Q: The target is a peptidyl-prolyl cis-trans isomerase, with this sequence: MAAVPPDSWQPPTVSMETTMGTLVLELYWRHAPRTCKNFAELCRRGYYNGTRFHRVIRDFMVQGGDPTGTGRGGASIYGKHFEDELHSELKFTGAGILAMANAGPDTNGSQFFITLAPAQWLDGKHTIFGRVCQGIGVLGRVGMVETNAQDRPLDDVKVLKAVPAG

The starting minibinder is: SSEIEEFKRYLREMRERVEEEELSAEELKEIEREAKARGRRLFNDRPIEIIFRAYNLPEYDDVEAMRYQLMNLLDALLMHAEQ

Here is the predicted structure of the unmutated complex.
Amino acid sequence: MAAVPPDSWQPPTVSMETTMGTLVLELYWRHAPRTCKNFAELCRRGYYNGTRFHRVIRDFMVQGGDPTGTGRGGASIYGKHFEDELHSELKFTGAGILAMANAGPDTNGSQFFITLAPAQWLDGKHTIFGRVCQGIGVLGRVGMVETNAQDRPLDDVKVLKAVPAG
Amino acid sequence: SSEIEEFKRYLREMRERVEEEELSAEELKEIEREAKARGRRLFNDRPIEIIFRAYNLPEYDDVEAMRYQLMNLLDALLMHAEQ
């Protein structure tokens, strides 16, 4: 049975290699320690390896982190769902903000999204737990891929591996 | 202005209704359809289409998930209409 990592383990970044290039994600451990631990540990376990950015909406965000690729899958290291970590000082003010996807309050699993633009209607509804600190150009290219009517990329964009670092 | 004020009143009214009443999946979908149709008619712009796509109700009958998404949609539309 895999143990939850100790609270002292707080890698400051994750290097996420994709089929379109590498993103380096800075994690906000001070604001969202449970969320960051979940994300970093799922990365360390290889949970995201081979997953797709299954939902891409130009001028809004790119979303991934679902091993099933359906948009309905994924689980956290704590169980199926865990609580939000919301802070009024963290707002969706621009591109490159890393946040948890959900299906309502306290339903975080494994799915995450990264904004491509400000999205203030999301404020207070999604845990913000990091940002893109390197690879903004890669993020922009992922955000411009062609998609079908369900916002799914016509040619898969995959996470190849995601490595906690630092 | 009077059409936008009517829409805002509708959104606030439906937001309260969705939060306080036990609505069926069909009733929630009817509110979604009406809110989107009225919003598209009034604004018909890129930001409102992004909001629609951000908060689509789930295709399966999970009334609680539908309820949360619909409350989010109504909140986002109200914010847009107030700008």
């Amino acid at each position: 049975m895999a143990a939850v990592p100790p609270d002292s383990w707080q890698p400051p970044t994750v290097s996420m290699e994709t089929t379109m290039g590498t993103l380096v994600l800075e994690l906000y451990w001070r604001h969202a320690p449970r969320t960051c631990k979940n994300f970093a540990e799922l990365c360390r376990r290889g949970y995201y390896n081979g997953t797709r950015f299954h939902r891409v909406i130009r001028d809004f965000m790119v979303q991934g982190g679902d091993p099933t690729g359906t948009g309905r899958g994924g689980a956290s290291i704590y169980g199926k769902h865990f609580e939000d970590e919301l802070h009024s000082e963290l707002k969706f003010t621009g591109a490159g903000i890393l946040a948890m996807a959900n299906a309502g309050p306290d339903t975080n699993g494994s799915q995450f999204f990264i904004t491509l633009a400000p999205a203030q209607w999301l404020d207070g509804k999604h845990t913000i737990f990091g940002r893109v600190c390197q690879g903004i150009g890669v993020l922009g290219r992922v955000g411009m891929v062609e998609t079908n009517a369900q916002d799914r990329p016509l040619d898969d964009v995959k996470v190849l591996k995601a490595v906690p670092a630092g | 202005s009077s059409e936008i004020e009517e829409f805002k009143r509708y959104l606030r009214e439906m937001r309260e209704r969705v939060e306080e009443e036990e609505l069926s999946a069909e009733e929630l979908k009817e509110i979604e359809r009406e809110a989107k149709a009225r919003g598209r008619r009034l604004f018909n712009d890129r930001p409102i289409e992004i909001i629609f796509r951000a908060y689509n109700l789930p295709e399966y009958d999970d009334v609680e998930a539908m309820r949360y998404q619909l409350m989010n949609l109504l909140d986002a539309l109200l914010m847009h209409a107030e700008q």

All structures and outcomes here are computed predictions, and none has been confirmed by experiment.

Would changing Ile50 to Leu and Met79 to Gln make the binder better?

A: Probably not; predicted binding looks unchanged. In the binder's third helix, Leu50 still lies against the target's Phe60 and Trp121 but loses Asp59. In the fourth helix, Gln79 only grazes the target's Gln120 and Trp121, where methionine rested against both. Binder Ala54 also loses a backbone hydrogen bond to target Arg55, while binder Tyr55 reaches target Leu122. Neither replacement is kept.

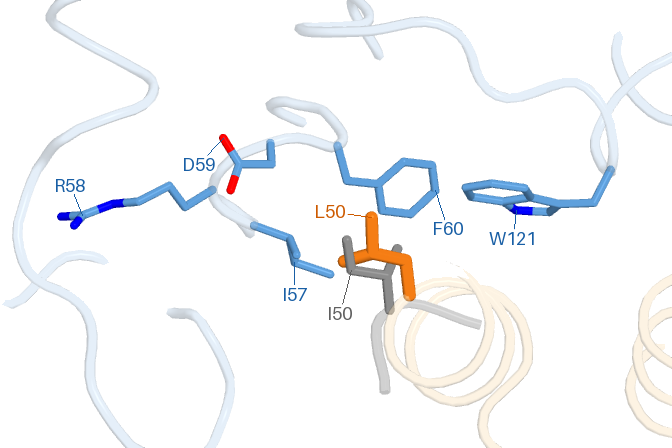
Ile50 to Leu near target Asp59, Phe60 and Trp121, with the old side chain gray, the new one orange and target residues blue. The close-ups each come from a single predicted structure, whose polar contacts are dashed; the text counts only contacts that most of the models share.

Q: Does Tyr55 to Phe impair binding to the target?

A: No, it is predicted to improve binding. This third-helix residue keeps its contact with the target's Trp121 and adds Leu122. Phenylalanine lacks tyrosine's hydroxyl, so it probably settles more easily against these nonpolar side chains. This variant becomes the parent sequence.

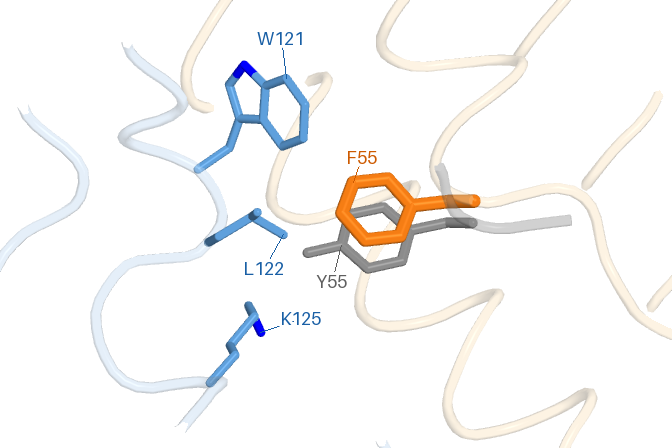
Tyr55 to Phe beside target Trp121, Leu122 and Lys125.

Q: Is the Ala76 to Tyr variant a weaker or stronger partner for the target?

A: Much weaker, the prediction suggests. Ala76, in the fourth helix, sits against target Trp121. Tyrosine keeps that contact, hydrogen-bonds to the Trp121 backbone and reaches target Lys125, but binder Ile51 loses its hold on Trp121. The large ring likely disturbs a close fit, outweighing what it adds. Alanine stays.

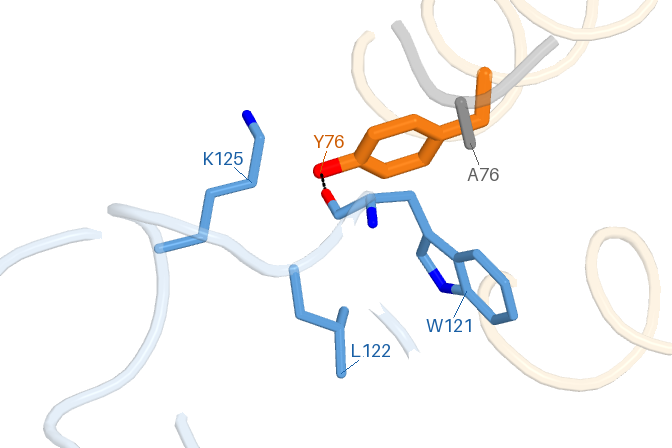
Ala76 to Tyr beside target Trp121, Leu122 and Lys125.

Q: Does Phe55 to Tyr, together with Met79 to Gln, strengthen binding?

A: No, modelled binding gets weaker. Tyr55 touches target Trp121 but gives up Leu122, and Gln79 only brushes the Trp121 that methionine leaned on. The returning hydroxyl is the likelier cause, since removing it helps on its own and Gln79 appears in an earlier neutral pair. The parent sequence stands.

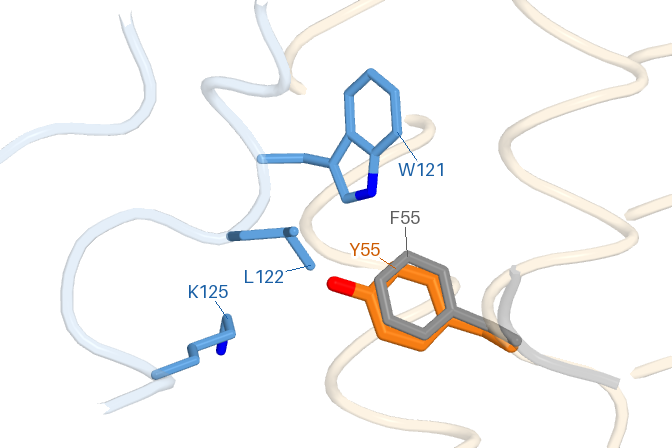
Phe55 to Tyr next to target Trp121, Leu122 and Lys125.

Q: What impact does Arg46 to Lys have on binding strength?

A: Predicted strength is unaffected. Arg46, in the third helix, forms a salt bridge with target Asp59 and a hydrogen bond to the backbone of target Arg58. Lysine loses the hydrogen bond but lies against Asp59 and keeps the bridge, which suggests that positive charge is the useful feature. Arginine is retained.

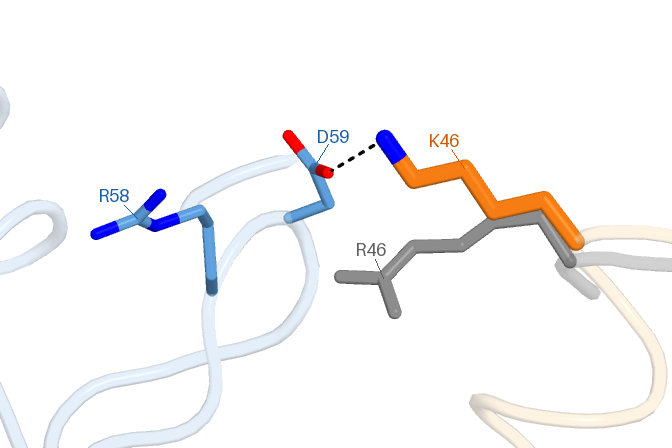
Arg46 to Lys near target Arg58 and Asp59.

Q: In terms of binding, is Arg53 to Gly an improvement or a regression over the parent sequence?

A: A large predicted regression, so it is dropped. The backbone at this third-helix position still hydrogen-bonds to target Arg55, but the contact with target Ile57 and the salt bridge to Asp151 vanish. Binder Arg46 also comes close to the like-charged target Arg58, and binder Asn72 no longer rests on target Lys125. The missing side chain probably explains much of the loss, and glycine may also loosen the helix.

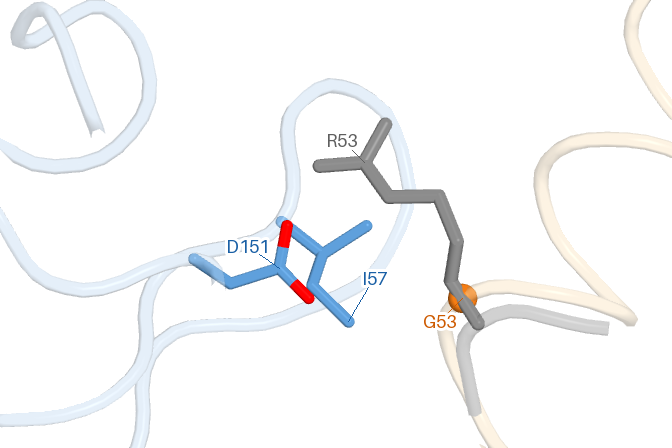
Arg53 to Gly near target Ile57 and Asp151.

Q: Would Ile51 to Val make the binder better?

A: Probably not; it looks unchanged in the prediction. Both side chains meet target Trp121 from the third helix. Valine is one carbon smaller but similarly branched and nonpolar, which seems sufficient. The parent sequence keeps isoleucine.

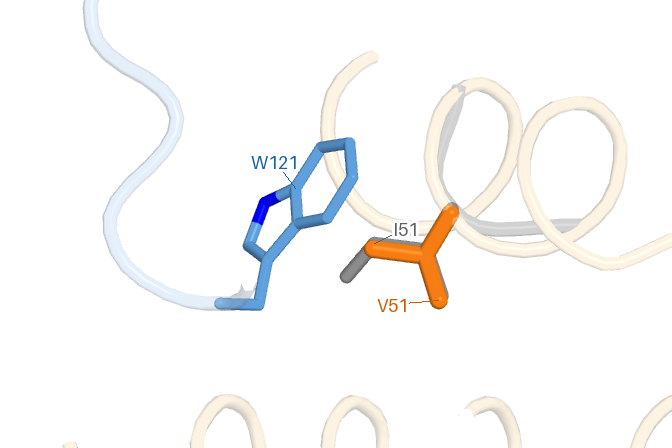
Ile51 to Val beside target Trp121.

Q: Do Glu59 to Arg and Tyr68 to Trp impair binding?

A: No, together they improve predicted binding. Binder position 59 is in a loop and makes no lasting target contact with either side chain. In the fourth helix, Trp68 covers the target's loop residues Gly104 and Pro105, as tyrosine did, but loses Ala103. A broader ring might suit that surface, or the charge reversal might act indirectly; the contacts do not settle it. Both replacements enter the parent sequence.

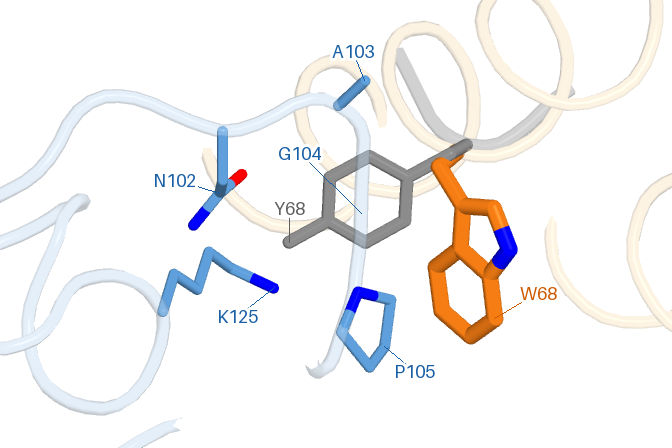
Tyr68 to Trp beside target Asn102, Ala103, Gly104 and Pro105.

Q: Is the Phe55 to Trp variant a weaker or stronger partner?

A: Far weaker, it appears from the model. Trp55 meets target Trp121 and Leu122 just as phenylalanine did, and binder Trp68 even picks up target Asn102 and Ala103. These contacts do not account for the drop, though the double ring may be too bulky for the site. Phenylalanine stays.

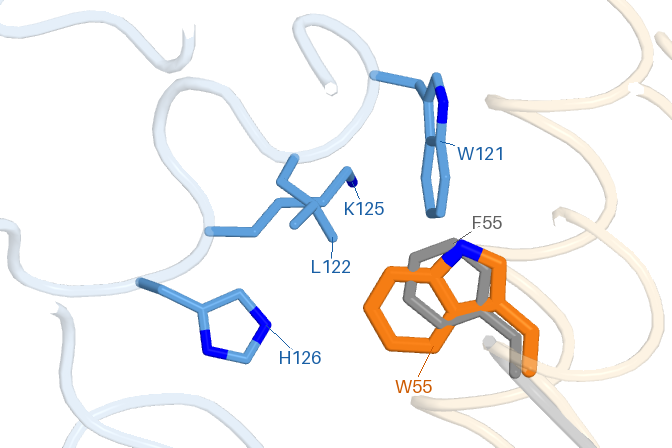
Phe55 to Trp among target Trp121, Leu122, Lys125 and His126.

Q: Does combining Ile51 to Trp with Ala65 to Trp strengthen binding?

A: No, binding is expected to get much weaker. Trp51 still touches target Trp121, and Trp65, in the fourth helix, presses on the target Ala103 that alanine scarcely reached. Binder Trp68 gains a hydrogen bond to target Asn102 and contacts with Ala103 and Lys125, but binder Ala54 parts from Trp121. The added bulk may shift the binder out of place, and either replacement could be responsible. Both are discarded.

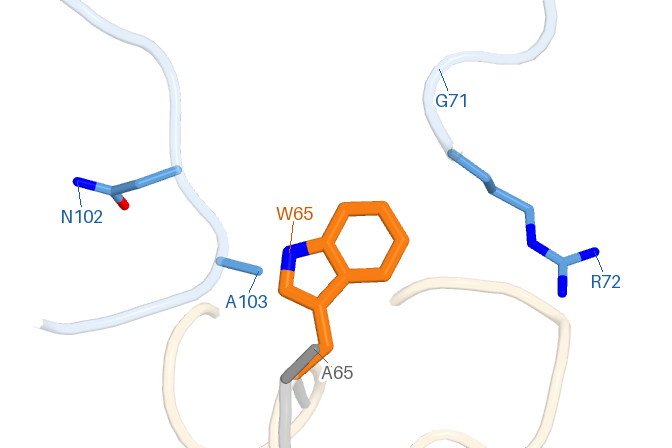
Ala65 to Trp near target Arg72, Asn102 and Ala103.

Q: How do Phe55 to Tyr and Tyr60 to Leu affect binding strength?

A: Computed strength decreases. Tyr55 again holds target Trp121 without Leu122. In the binder's loop, Tyr60 lay against target Arg72, which leucine hardly reaches. The result fits the earlier preference for Phe55, although Leu60 may share the cost. Neither is carried forward.

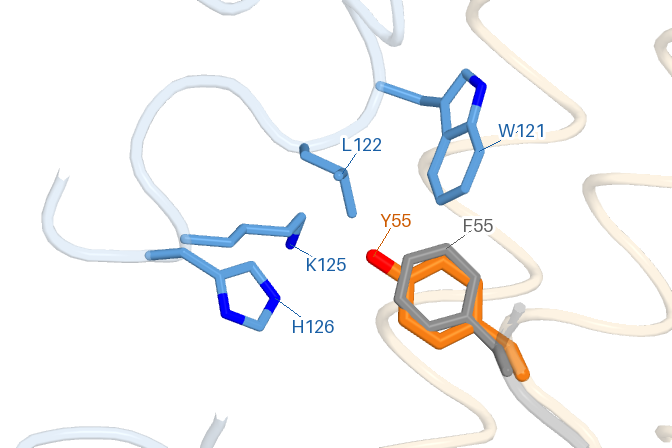
Phe55 to Tyr among target Trp121, Leu122, Lys125 and His126.

Q: Is Ala54 to Gly an improvement or a regression?

A: A large regression in predicted binding. From the third helix, Ala54 nestles against target Phe60 and Trp121 while its backbone hydrogen-bonds to target Arg55. Glycine loses that bond and the Trp121 contact, and only skims Arg55 and Phe60. The methyl group probably fills a small space and steadies the backbone, so alanine remains.

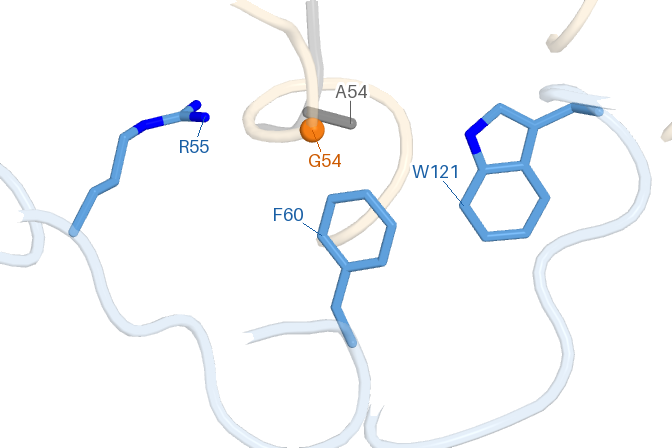
Ala54 to Gly near target Arg55, Phe60 and Trp121.

Q: Would Ala54 to Arg make the binder better?

A: Probably not; it looks far worse. The prediction cannot place this variant reliably on the target, so no new contacts can be described. A long, charged side chain plausibly cannot fit where alanine meets target Phe60 and Trp121, next to the positive Arg55. Taken with glycine, this points to a narrow size preference, and alanine stays.

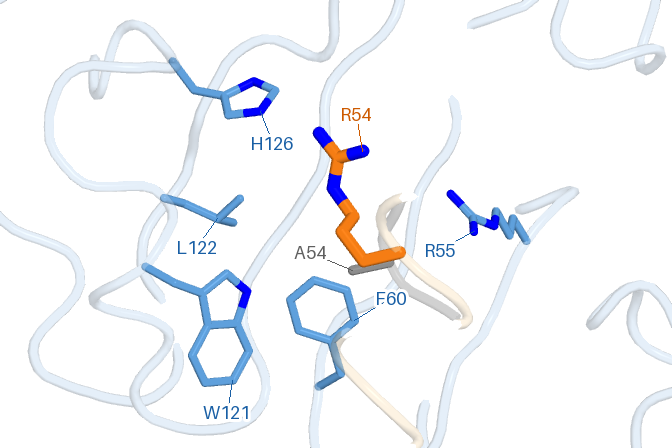
Ala54 to Arg among target Arg55, Phe60, Trp121, Leu122 and His126.

Q: Does Tyr60 to Trp impair binding?

A: No; predicted binding is left intact. Tryptophan makes only glancing contact with target Arg72, where tyrosine lay against it, so that loop contact seems to contribute little. The parent sequence is unchanged.

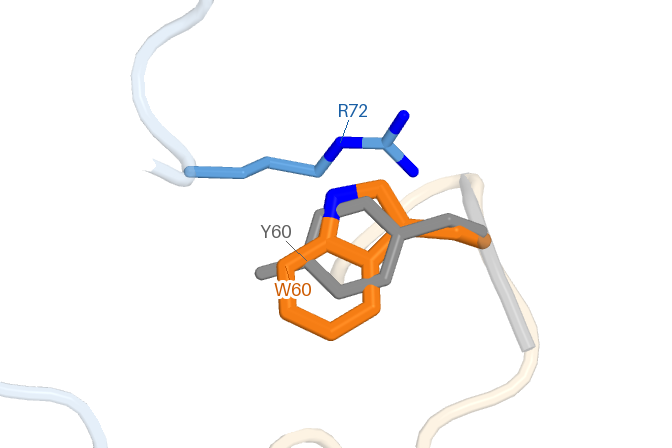
Tyr60 to Trp beside target Arg72.

Q: Is the variant with Phe55 to Glu and Tyr60 to Asp a weaker or stronger partner?

A: Weaker, by the prediction. Glu55 touches and hydrogen-bonds to target Trp121 but loses Leu122, and Asp60 scarcely meets target Arg72 despite their opposite charges. Binder Ile50 and Ala54 both come away from Trp121, while binder Trp68 gains target Ala103. A hydrogen bond seems a poor exchange for the nonpolar fit, though the two replacements cannot be judged separately. Neither is kept.

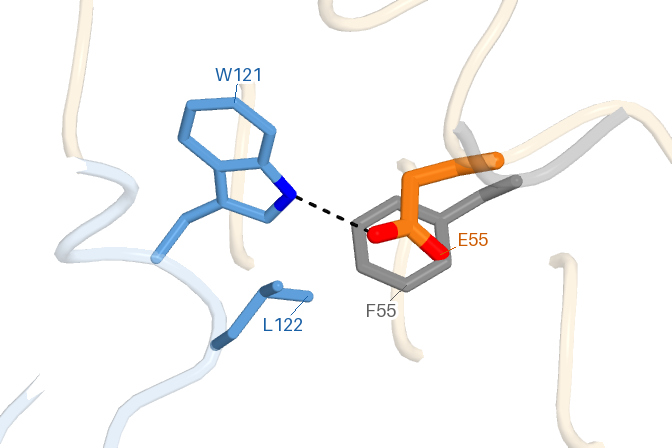
Phe55 to Glu beside target Trp121 and Leu122.

Q: Does Phe7 to Leu strengthen binding?

A: No, modelled binding gets weaker, and phenylalanine stays. Neither side chain at this first-helix position holds a contact with the target, and the only interface change is that binder Trp68 reaches target Ala103. That does not explain the loss; Phe7 may help support the binder's own fold.

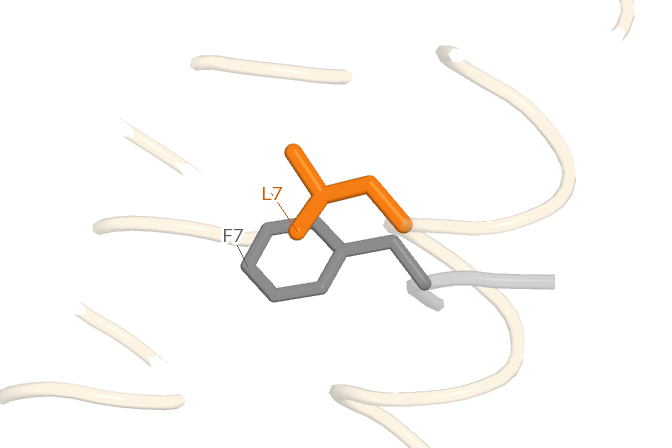
Phe7 to Leu, with no target residue close enough to be drawn.

Q: What is the impact of Ile50 to Asp on binding strength?

A: Predicted strength falls sharply, and no trustworthy bound arrangement emerges. Isoleucine lay against target Asp59, Phe60 and Trp121. Aspartate would put a negative charge beside another and against aromatic rings, a likely mismatch where nonpolar leucine appears tolerated. Isoleucine is retained.

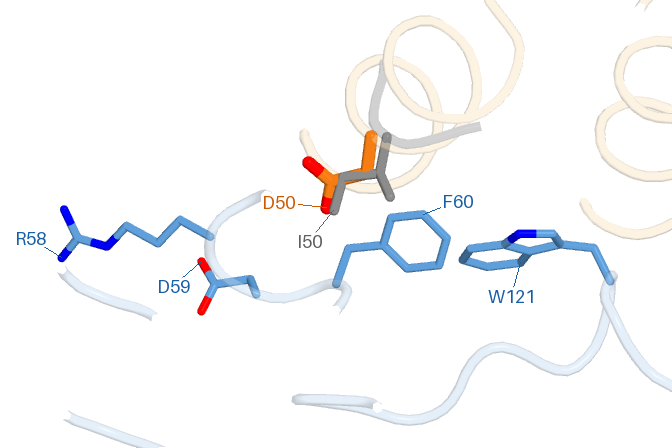
Ile50 to Asp near target Arg58, Asp59, Phe60 and Trp121.

Q: Is Ile51 to Leu with Asp75 to Arg an improvement or a regression?

A: A large computed regression, and both are discarded. Leu51 still touches target Trp121. In the fourth helix, Asp75 formed a salt bridge with target Lys125; arginine hydrogen-bonds to the Trp121 backbone but sets its positive charge against that lysine. Binder Ile50 and Ala54 also lose Trp121. Repulsion is a plausible cause, though leucine's different shape may contribute.

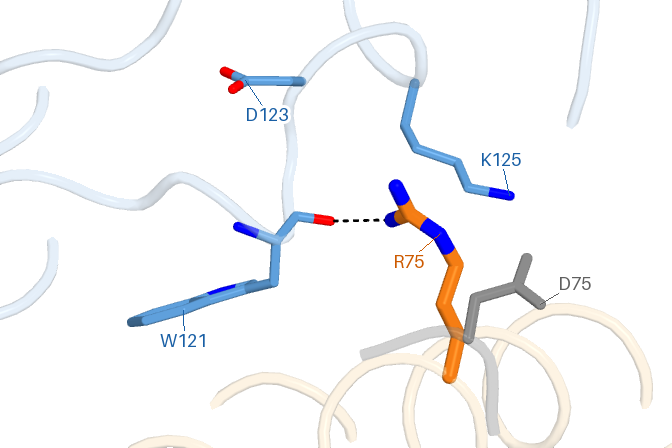
Asp75 to Arg near target Trp121, Asp123 and Lys125.

Q: Which design is best overall?

A: The one carrying Tyr55 to Phe, Glu59 to Arg and Tyr68 to Trp. It is predicted to bind far better than the starting design, with a confidently modelled interface. Its sequence is: SSEIEEFKRYLREMRERVEEEELSAEELKEIEREAKARGRRLFNDRPIEIIFRAFNLPRYDDVEAMRWQLMNLLDALLMHAEQ

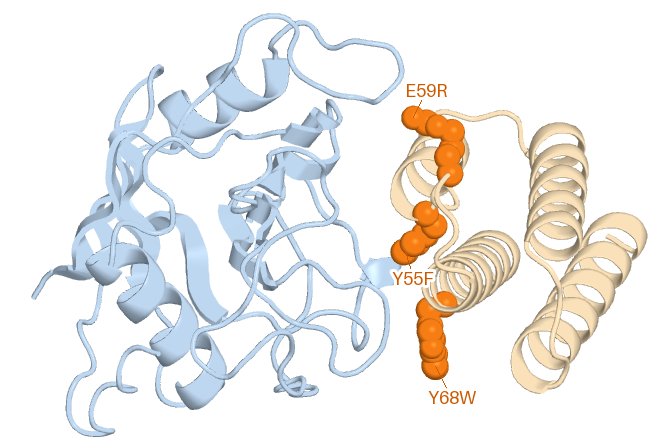
The final complex, with the target pale blue, the binder pale orange and the side chains that differ from the start as orange spheres.

Q: What does this target want from a binder?

A: The predictions favor a close nonpolar fit around the target's Trp121, Phe60 and Leu122, supplied by binder positions 50, 51, 54, 55, 76 and 79. Positions 50 and 51 suit medium aliphatic side chains, 54 and 76 suit alanine, and 55 does best with phenylalanine among the residues tried. Position 79 seems more forgiving.

Around that patch, they favor complementary charges: arginine or lysine at binder position 46 for target Asp59, Arg53 for target Asp151 and Ile57, and probably Asp75 for target Lys125, which binder Asn72 also hydrogen-bonds. Binder Trp68, over target Gly104 and Pro105, is favored as a pair with binder Arg59. Binder Phe7 appears worth keeping despite its distance from the target.

The predictions disfavor glycine at binder positions 53 and 54, charged replacements at 50 and 54, oversized rings at 55 and 76, and probably a positive charge facing target Lys125. Extra contacts elsewhere do not appear to make up for disturbing the fit around Trp121.